# An antibody Fv against a bacterial glutamine amidotransferase domain

An arginine stood on one helix of our target, a bacterial glutamine amidotransferase type-2 domain-containing protein, with aromatic side chains and acidic loops nearby.

The target sequence: MKEFCGIFGVCGDVEAARRAYLGLYALQHRGQESSGIAASDGSKITVHRGMGLVRSVFATEDPFDRLRGSIAIGHNR

The starting Fv: VH: QVQLVQSGAEVRKPGASVKVSCKASGDFSEDDSISWVRQAPGQGLEWMGSIIPVYGKPAYAQKFQGRVTITADESTSTAYMELSSLRSEDTAIYYCARSNKKNNPFQSWGKGTLVTVSS VL: DIQMTQSPSTLSASIGDRVTITCRASEGIFRYVAWYQQKPGKAPKLLIYKASNLQSGAPSRFSGSGSGTDFTLTISSLQPDDFATYYCQQAIVSPYTFGGGTKLEIK

Backbone model:
């Protein structure tokens, strides 16, 4: 069967990237290959992504100061 | 360090409202957040809500949605919490606490305001 | 809402003991945990932020660890001034919920 991609979007929340992270963490599964978050403050789009589980992708550095804005989209693949 | 000075103790009857103030010793920056946390006698800490004073946008715990109003006045460096439809179980010490958005810890706390709700 | 389950609720210990208090989050919160100390009649005081960073002015015998859902506050050698109630707090998203507290008492 085809693998599902998990997509989680947040709009209108100053903690958008953090809430997207929580959504991705809840949707993740053992076999997933990658995850990432894109965030926007209306002027810039910033991205943090990598291979593996959500915990692994976000473990090496705290990206949430860089992922700014009230709009965020998270994905698991 | 920023000091937070809270208004004095209040006594109210059930059904009334109370408004507590929290004055910061310095101007608010866009990174500042003021939260309100209460503690009933012998109980733990309960987060009620917060405001980012520069942006004027509050957030509330669901339990208090509809009864709590949090505001701020940048010109006086003061935040306010108003709790309406008071019940006896609202008797508690109400603290304000300041956090920096980058770290989100409550680095500074007011001394608390005792609100007593009795018939 | 993210629940923080703190244990034990009460802990008795002697001066000089190594003390460990734990906190479990209902969701993965990365490292966004703070620890507070509160003495009777006083406001809480921040000890640890982002799971392991010691707040300026806090004694070095306090340390924090953990990531994800399981977090620990450790006092390496208990002093008389450390008898208080300790609270954890998740700090990732509002509502910024607290654990139920751990009262640390003299044995």
């Amino acid at each position: 069967m085809k693998e599902f991609c998990g997509i989680f979007g947040v709009c209108g929340d100053v903690e958008a990237a953090r809430r997207a992270y929580l959504g991705l963490y809840a949707l993740q599964h053992r076999g997933q290959e990658s995850s990432g978050i894109a965030a926007s403050d209306g002027s810039k789009i910033t991205v943090h992504r990598g291979m593996g589980l959500v915990r692994s992708v976000f473990a090496t550095e705290d990206p949430f100061d860089r992922l700014r804005g009230s709009i965020a989209i998270g994905h698991n693949r | 360090q920023v000091q937070l000075v809270q208004s004095g103790a209040e006594v109210r009857k059930p059904g009334a409202s109370v408004k507590v103030s929290c004055k910061a010793s310095g101007d608010f920056s866009e990174d500042d957040s003021i939260s309100w946390v209460r503690q009933a006698p012998g109980q733990g800490l309960e987060w009620m809500g917060s405001i980012i004073p520069v942006y004027g946008k509050p957030a509330y715990a669901q339990k208090f949605q509809g009864r709590v109003t949090i505001t701020a006045d940048e010109s006086t460096s003061t935040a306010y919490m108003e709790l309406s439809s008071l019940r006896s179980e609202d008797t508690a010490i109400y603290y304000c606490a300041r956090s920096n958005k980058k770290n989100n810890p409550f680095q500074s706390w007011g001394k608390g305001t005792l609100v007593t709700v009795s018939s | 809402d993210i629940q923080m389950t703190q244990s034990p609720s009460t802990l008795s210990a002697s001066i000089g003991d190594r003390v460990t208090i734990t906190c479990r989050a209902s969701e993965g919160i990365f490292r966004y945990v703070a620890w507070y100390q509160q003495k009777p009649g006083k406001a809480p005081k921040l000890l640890i932020y982002k799971a392991s960073n010691l707040q300026s002015g806090a004694p070095s015998r306090f340390s924090g660890s953990g990531s994800g859902t399981d977090f620990t506050l450790t006092i390496s050698s208990l002093q008389p001034d450390d008898f208080a109630t300790y609270y954890c707090q998740q700090a990732i998203v509002s509502p910024y919920t607290f654990g139920g507290g751990t009262k640390l008492e003299i044995k």

Every structure and verdict here came from prediction, and no affinity was measured. Numbering runs sequentially along each chain. Binder residues carry VH or VL, and residues without a prefix belong to the target.

## CDR-L1 and its neighbouring loops

The starting Fv, our first working design, had no reliable pose, so its residues had no assignable partners. Step one changed I to P at VH position 52, G to S at VL position 28 and Y to D at VL position 32. These substitutions weakened predicted affinity and were dropped. The variant had no reliable pose either, leaving the loss unexplained.

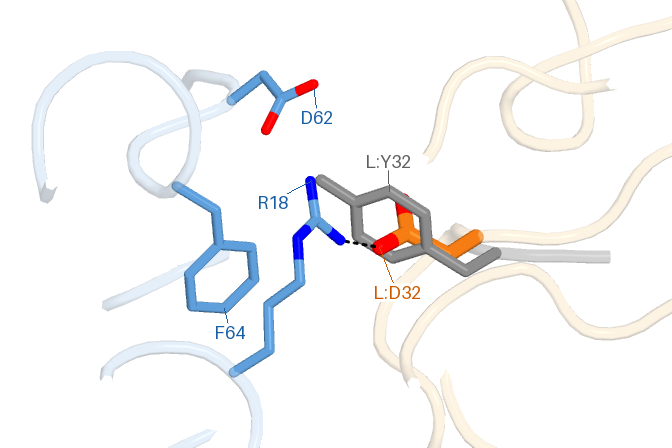
VL Y to D at position 32 near R18, D62 and F64, with the old side chain gray, the new one orange and target residues blue. Here and below, any dashes link polar atoms that lie close in one sampled model; the discussion ignores those that don't recur across predictions.

Step two changed N to E at VH position 104, V to S at VL position 93 and Y to M at VL position 96. Relative to the working design, this weakened the modelled association. Again no pose emerged to say why, and we kept the start.

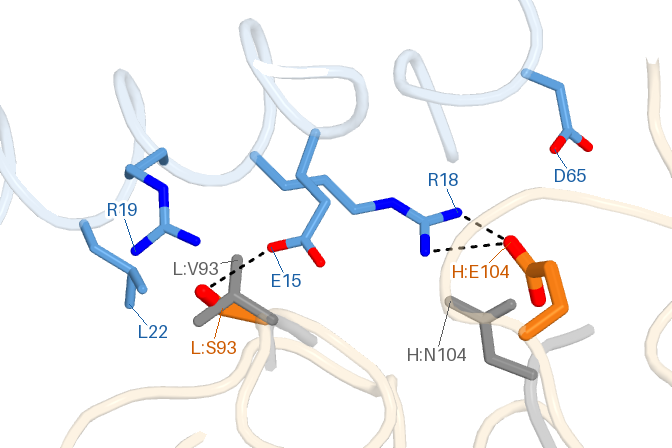
VL V to S at position 93 and VH N to E at position 104, with E15, R18, R19, L22 and D65.

Step three tried K to Q at VH position 57, E to M at VL position 27 and Y to P at VL position 32. Variant and working design were predicted to bind about equally, so the start stayed. VH Q57 grazed V14, and neither new VL residue found a lasting partner.

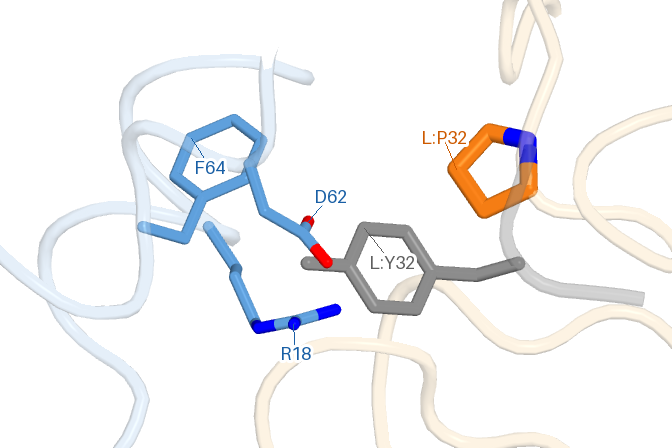
VL Y to P at position 32, with R18, D62 and F64.

Step four changed K to R at VH position 102 and F to L at VL position 30. Afterwards the binder showed a predicted gain in affinity, and became the working design. VL L30 nestled against Y21, R55, F58 and F64, a largely aromatic patch suited to a hydrophobic side chain. VH R102 formed a salt bridge with D65 and a backbone hydrogen bond to R18, though it also pressed against the like-charged R68. Either substitution, or both, could have supplied the gain.

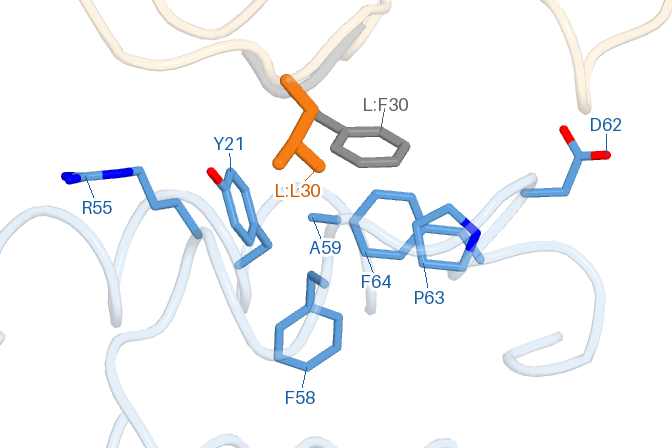
VL F to L at position 30, with Y21, R55, F58 and F64.

## The CDR3 loops and the R18 helix

Step five changed R to W at VH position 102, the partner of D65, and N to Q at VH position 104, which had no stable contact. The pair seemed to do little for predicted binding and was not kept. VH W102 lay against V14 and VH D31 lost its salt bridge to R68, while VL G28 gained a backbone hydrogen bond to Y21. New contacts may have offset the lost ones.

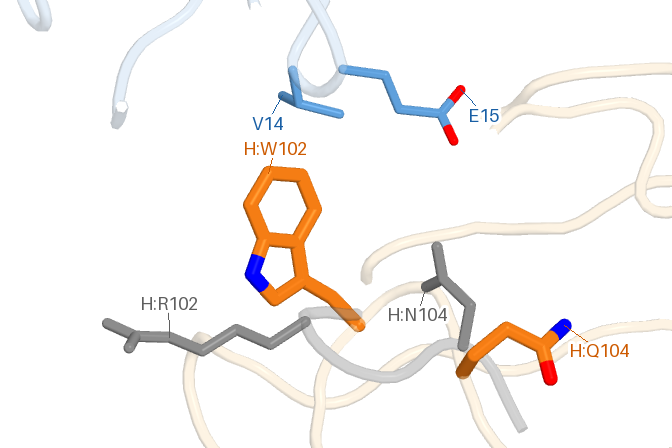
VH R to W at position 102 and N to Q at position 104, with V14 and E15, the old binder laid onto the new pose.

Step six changed D to E at VH position 31, which paired with R68, and S to Y at VL position 94, which hydrogen-bonded to E15 and R19 through backbone and side chain. In predicted binding this was a setback, with no dependable pose. Tyrosine may have been too bulky for the serine's place, or the longer acid may have fitted poorly.

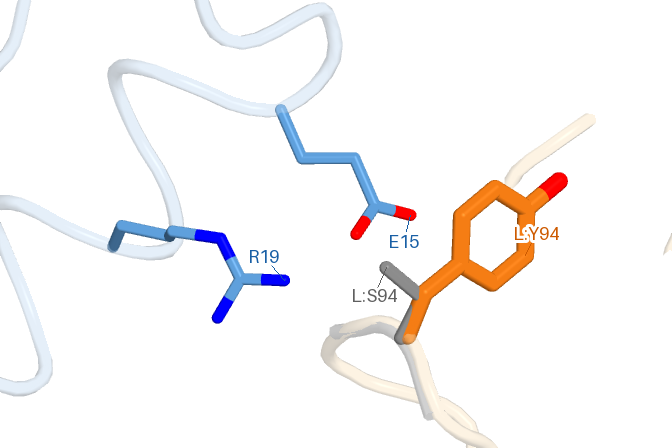
VL S to Y at position 94, with E15 and R19.

Step seven changed K to S at VH position 57, N to D at VH position 103 and I to Q at VL position 92. The lysine had no regular partner, the asparagine brushed D62, and the isoleucine rested on R18, Y21 and L22, its backbone bonded to R18. Predicted affinity stayed about level, so the working design stood. VL Q92 traded that packing for a hydrogen bond to the R18 backbone, and VH S57 met V14. VH D103, however, sat near the like-charged D62, perhaps cancelling any benefit.

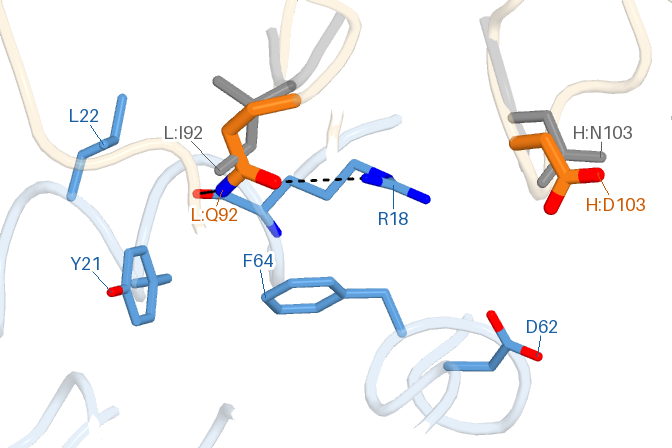
VL I to Q at position 92 and VH N to D at position 103, with R18, Y21, L22 and D62.

Step eight changed I to V at VL position 92 and V to M at VL position 93, where the valine lay against R18, R19 and L22. This greatly weakened the modelled association, and no reliable pose remained. Shrinking one side chain while lengthening its neighbour may have spoiled the fit along the helix.

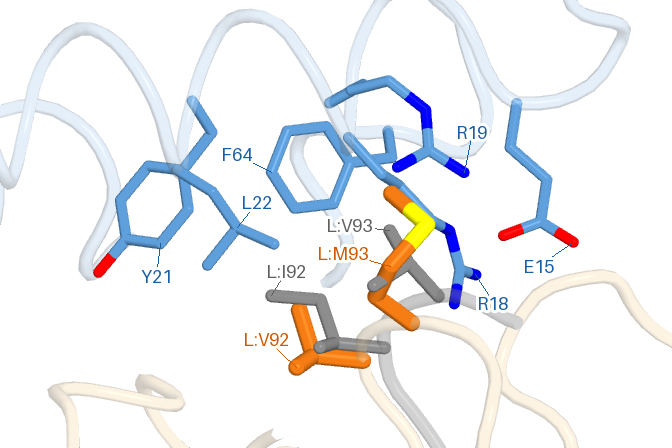
VL V to M at position 93 and I to V at position 92, with R18, R19, Y21 and L22.

Step nine repeated I to V at VL position 92, alongside K to E at VL position 50, the salt-bridge partner of D62. The variant was predicted to bind far more weakly and could not be placed with confidence. An acid facing D62 would plausibly be repelled, though the valine, shared with step eight, was also suspect.

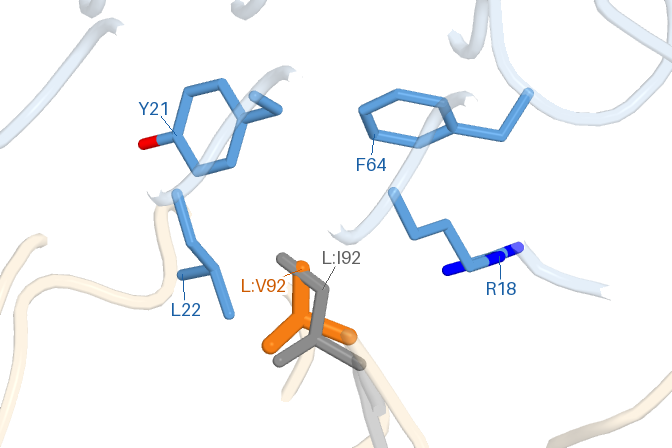
VL I to V at position 92, with R18, Y21, L22 and F64.

Step ten revisited D to E at VH position 31 and R to W at VH position 102, the partners of R68 and D65, and added V to F at VL position 93, against the helix. The binder showed a large predicted loss in affinity and no settled pose. Because the tryptophan had been tolerated in step five, suspicion fell more on the glutamate or the bulky phenylalanine.

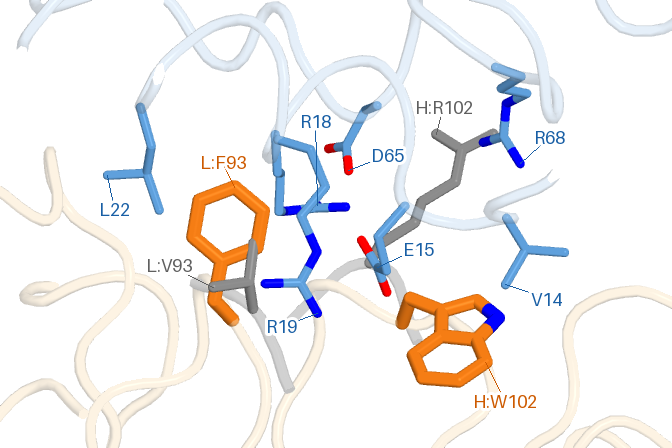
VL V to F at position 93 and VH R to W at position 102, with R18, R19, L22, D65 and R68.

## Around Y21, R55 and R68

Step eleven changed P to A at VH position 105, G to D at VL position 28 and I to Q at VL position 92. The proline had no stable contact, the glycine skimmed Y21, L22 and Y25, and the isoleucine still lay on the helix. The combination seemed to help predicted binding, and we carried it forward. VL D28 formed a salt bridge with R55, hydrogen-bonded to Y21 and packed against Y25, while VL Q92 added hydrogen bonds to R18. Since the glutamine had appeared in a neutral variant, the aspartate was a likely contributor, although nothing isolated it.

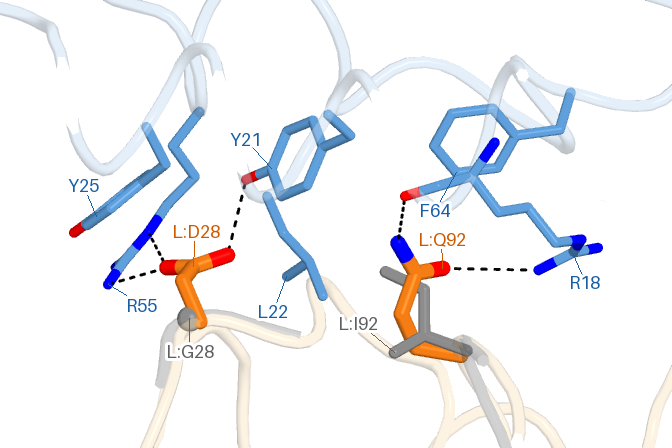
VL I to Q at position 92 and G to D at position 28, with R18, Y21, Y25 and R55.

Step twelve changed D to R at VH position 31, the partner of R68; K to G at VH position 101, which sat near that same positive charge; and Y to R at VL position 32, which rested on F64. In predicted binding this was a major setback. The new arginines found acids, VH R31 pairing with D65 and VL R32 with D62, but they also approached R68 and R18 respectively. Repulsion and lost aromatic packing probably outweighed the new bridges.

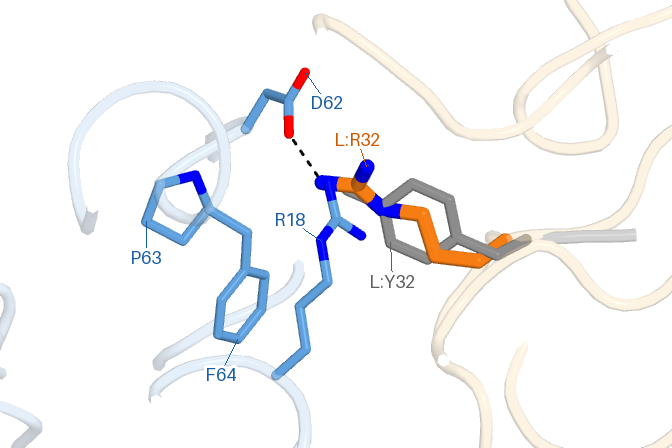
VL Y to R at position 32, with R18, D62 and F64.

Step thirteen changed I to V at VH position 52, which touched V14; D to E at VL position 28, which engaged Y21, Y25 and R55; and V to P at VL position 93, which lay on E15 and R18. Predicted affinity fell sharply, and the pose became uncertain. Proline may have distorted CDR-L3, or glutamate may have overreached the aspartate's niche.

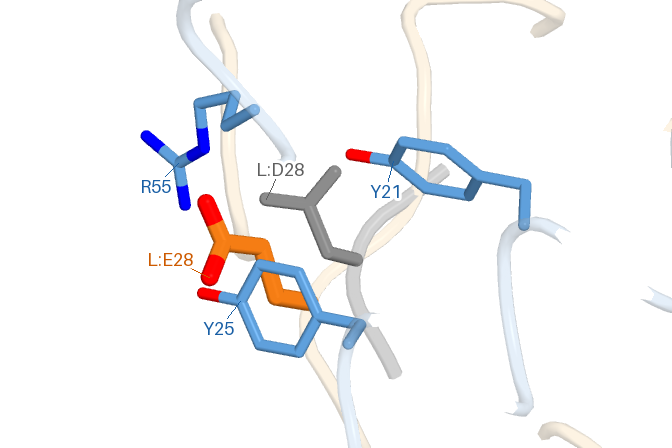
VL D to E at position 28, with Y21, Y25 and R55, the variant laid onto the earlier design's pose.

Step fourteen changed N to H at VH position 100, K to I at VH position 101 and N to D at VH position 103. Neither asparagine had a lasting contact, and the lysine lay near R68. The substitutions strengthened the modelled association, giving a new working design. VH I101 packed against R68 and made a backbone hydrogen bond to R18, while VL K50 gained a bridge to E61. Relief of charge repulsion was a plausible reason, though VH H100 and VH D103, without stable contacts, may have shaped the loop.

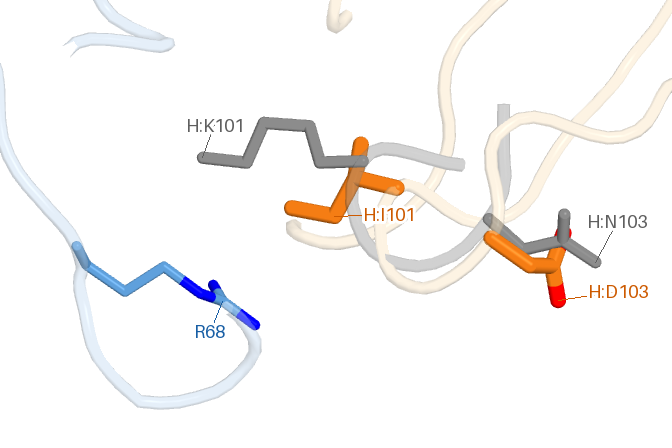
VH K to I at position 101 and N to D at position 103, with R68.

## CDR-H2 and the VL contacts

Step fifteen changed Y to R at VH position 55, which had no regular partner; D to G at VL position 28, the partner of R55; and Y to F at VL position 96, which hydrogen-bonded to E15. The variant was predicted to bind more weakly and was set aside. VL G28 and VL F96 only grazed the target, and VH R55 reached V14 but neared R68. The lost polar bonds offered the simplest explanation.

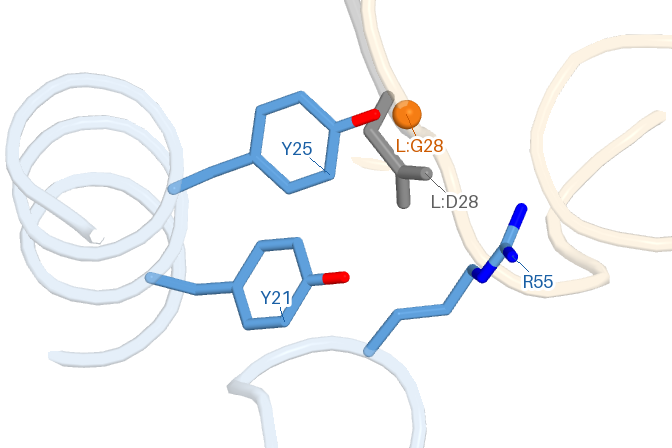
VL D to G at position 28, with Y21, Y25 and R55.

Step sixteen changed R to M at VH position 102, L to K at VL position 30 and Y to N at VL position 96, the partners of D65, the aromatic patch and E15 respectively. The binder showed a steep predicted loss in affinity, with no trustworthy pose. A lysine among aromatic rings and beside R55 was probably costly, but all three contacts were disturbed together.

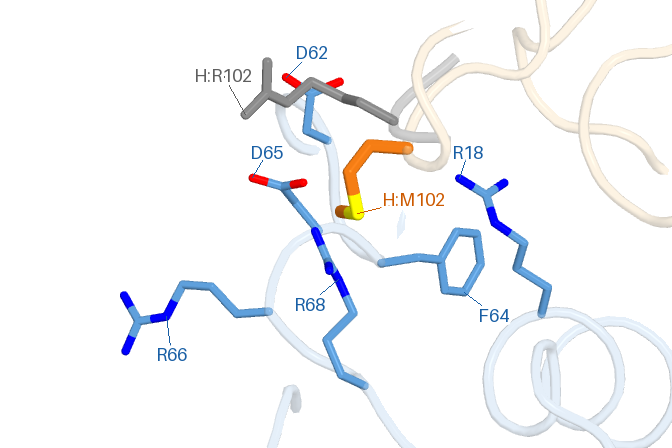
VH R to M at position 102, with R18, D62, D65 and R68, the variant laid onto the earlier design's pose.

Step seventeen changed Y to K at VH position 55, K to S at VH position 57 and P to T at VH position 58, none of which had a stable contact. The set seemed to help predicted binding and was kept. VH S57 settled against V14, as in the neutral step seven, VH T58 found no partner, and VH K55 lay near the like-charged R68. These contacts did not readily explain the gain.

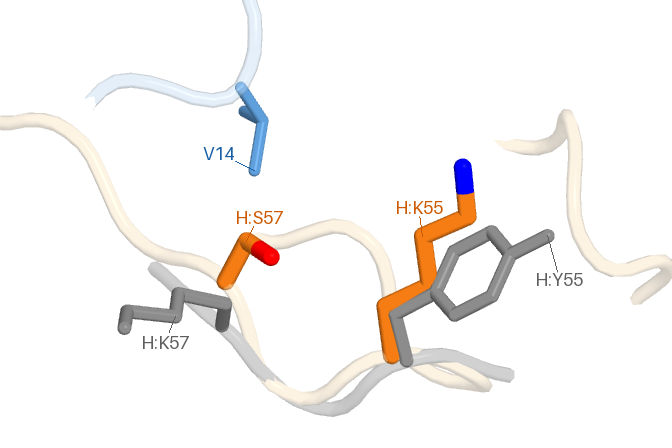
VH K to S at position 57 and Y to K at position 55, with V14.

## What the target wanted

The best design combined steps four, eleven, fourteen and seventeen. It had a confident modelled interface and was predicted to bind far better than the start.

Its sequence: VH: QVQLVQSGAEVRKPGASVKVSCKASGDFSEDDSISWVRQAPGQGLEWMGSIIPVKGSTAYAQKFQGRVTITADESTSTAYMELSSLRSEDTAIYYCARSHIRDNAFQSWGKGTLVTVSS VL: DIQMTQSPSTLSASIGDRVTITCRASEDILRYVAWYQQKPGKAPKLLIYKASNLQSGAPSRFSGSGSGTDFTLTISSLQPDDFATYYCQQAQVSPYTFGGGTKLEIK

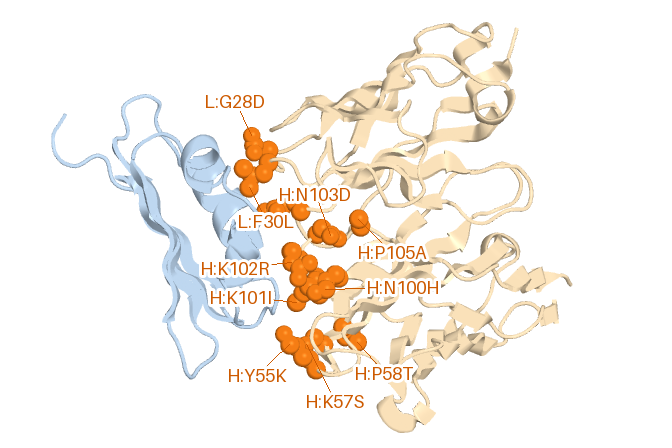
The whole final complex, with the target pale blue, the binder pale orange and side chains that differ from the start as orange spheres.

Because substitutions always came in groups, each preference remained an inference. In CDR-L1, the predictions favored a short acid at VL 28 for R55 and Y21, leucine at VL 30 for the aromatic patch, and tyrosine at VL 32 on F64. Along the R18 helix and beside E15, they favored glutamine at VL 92, a compact valine at VL 93, and hydroxyl-bearing serine and tyrosine at VL 94 and VL 96.

Around the charged loops, they favored lysine at VL 50 for E61 and D62, aspartate at VH 31 for R68, isoleucine at VH 101, and arginine at VH 102 for D65, although tryptophan was once tolerated there. They counted against variants that lengthened either aspartate, put bulk or proline at VL 93, shortened VL 92 to valine, placed a positive charge in the aromatic patch, or reversed the charge of a salt-bridge partner.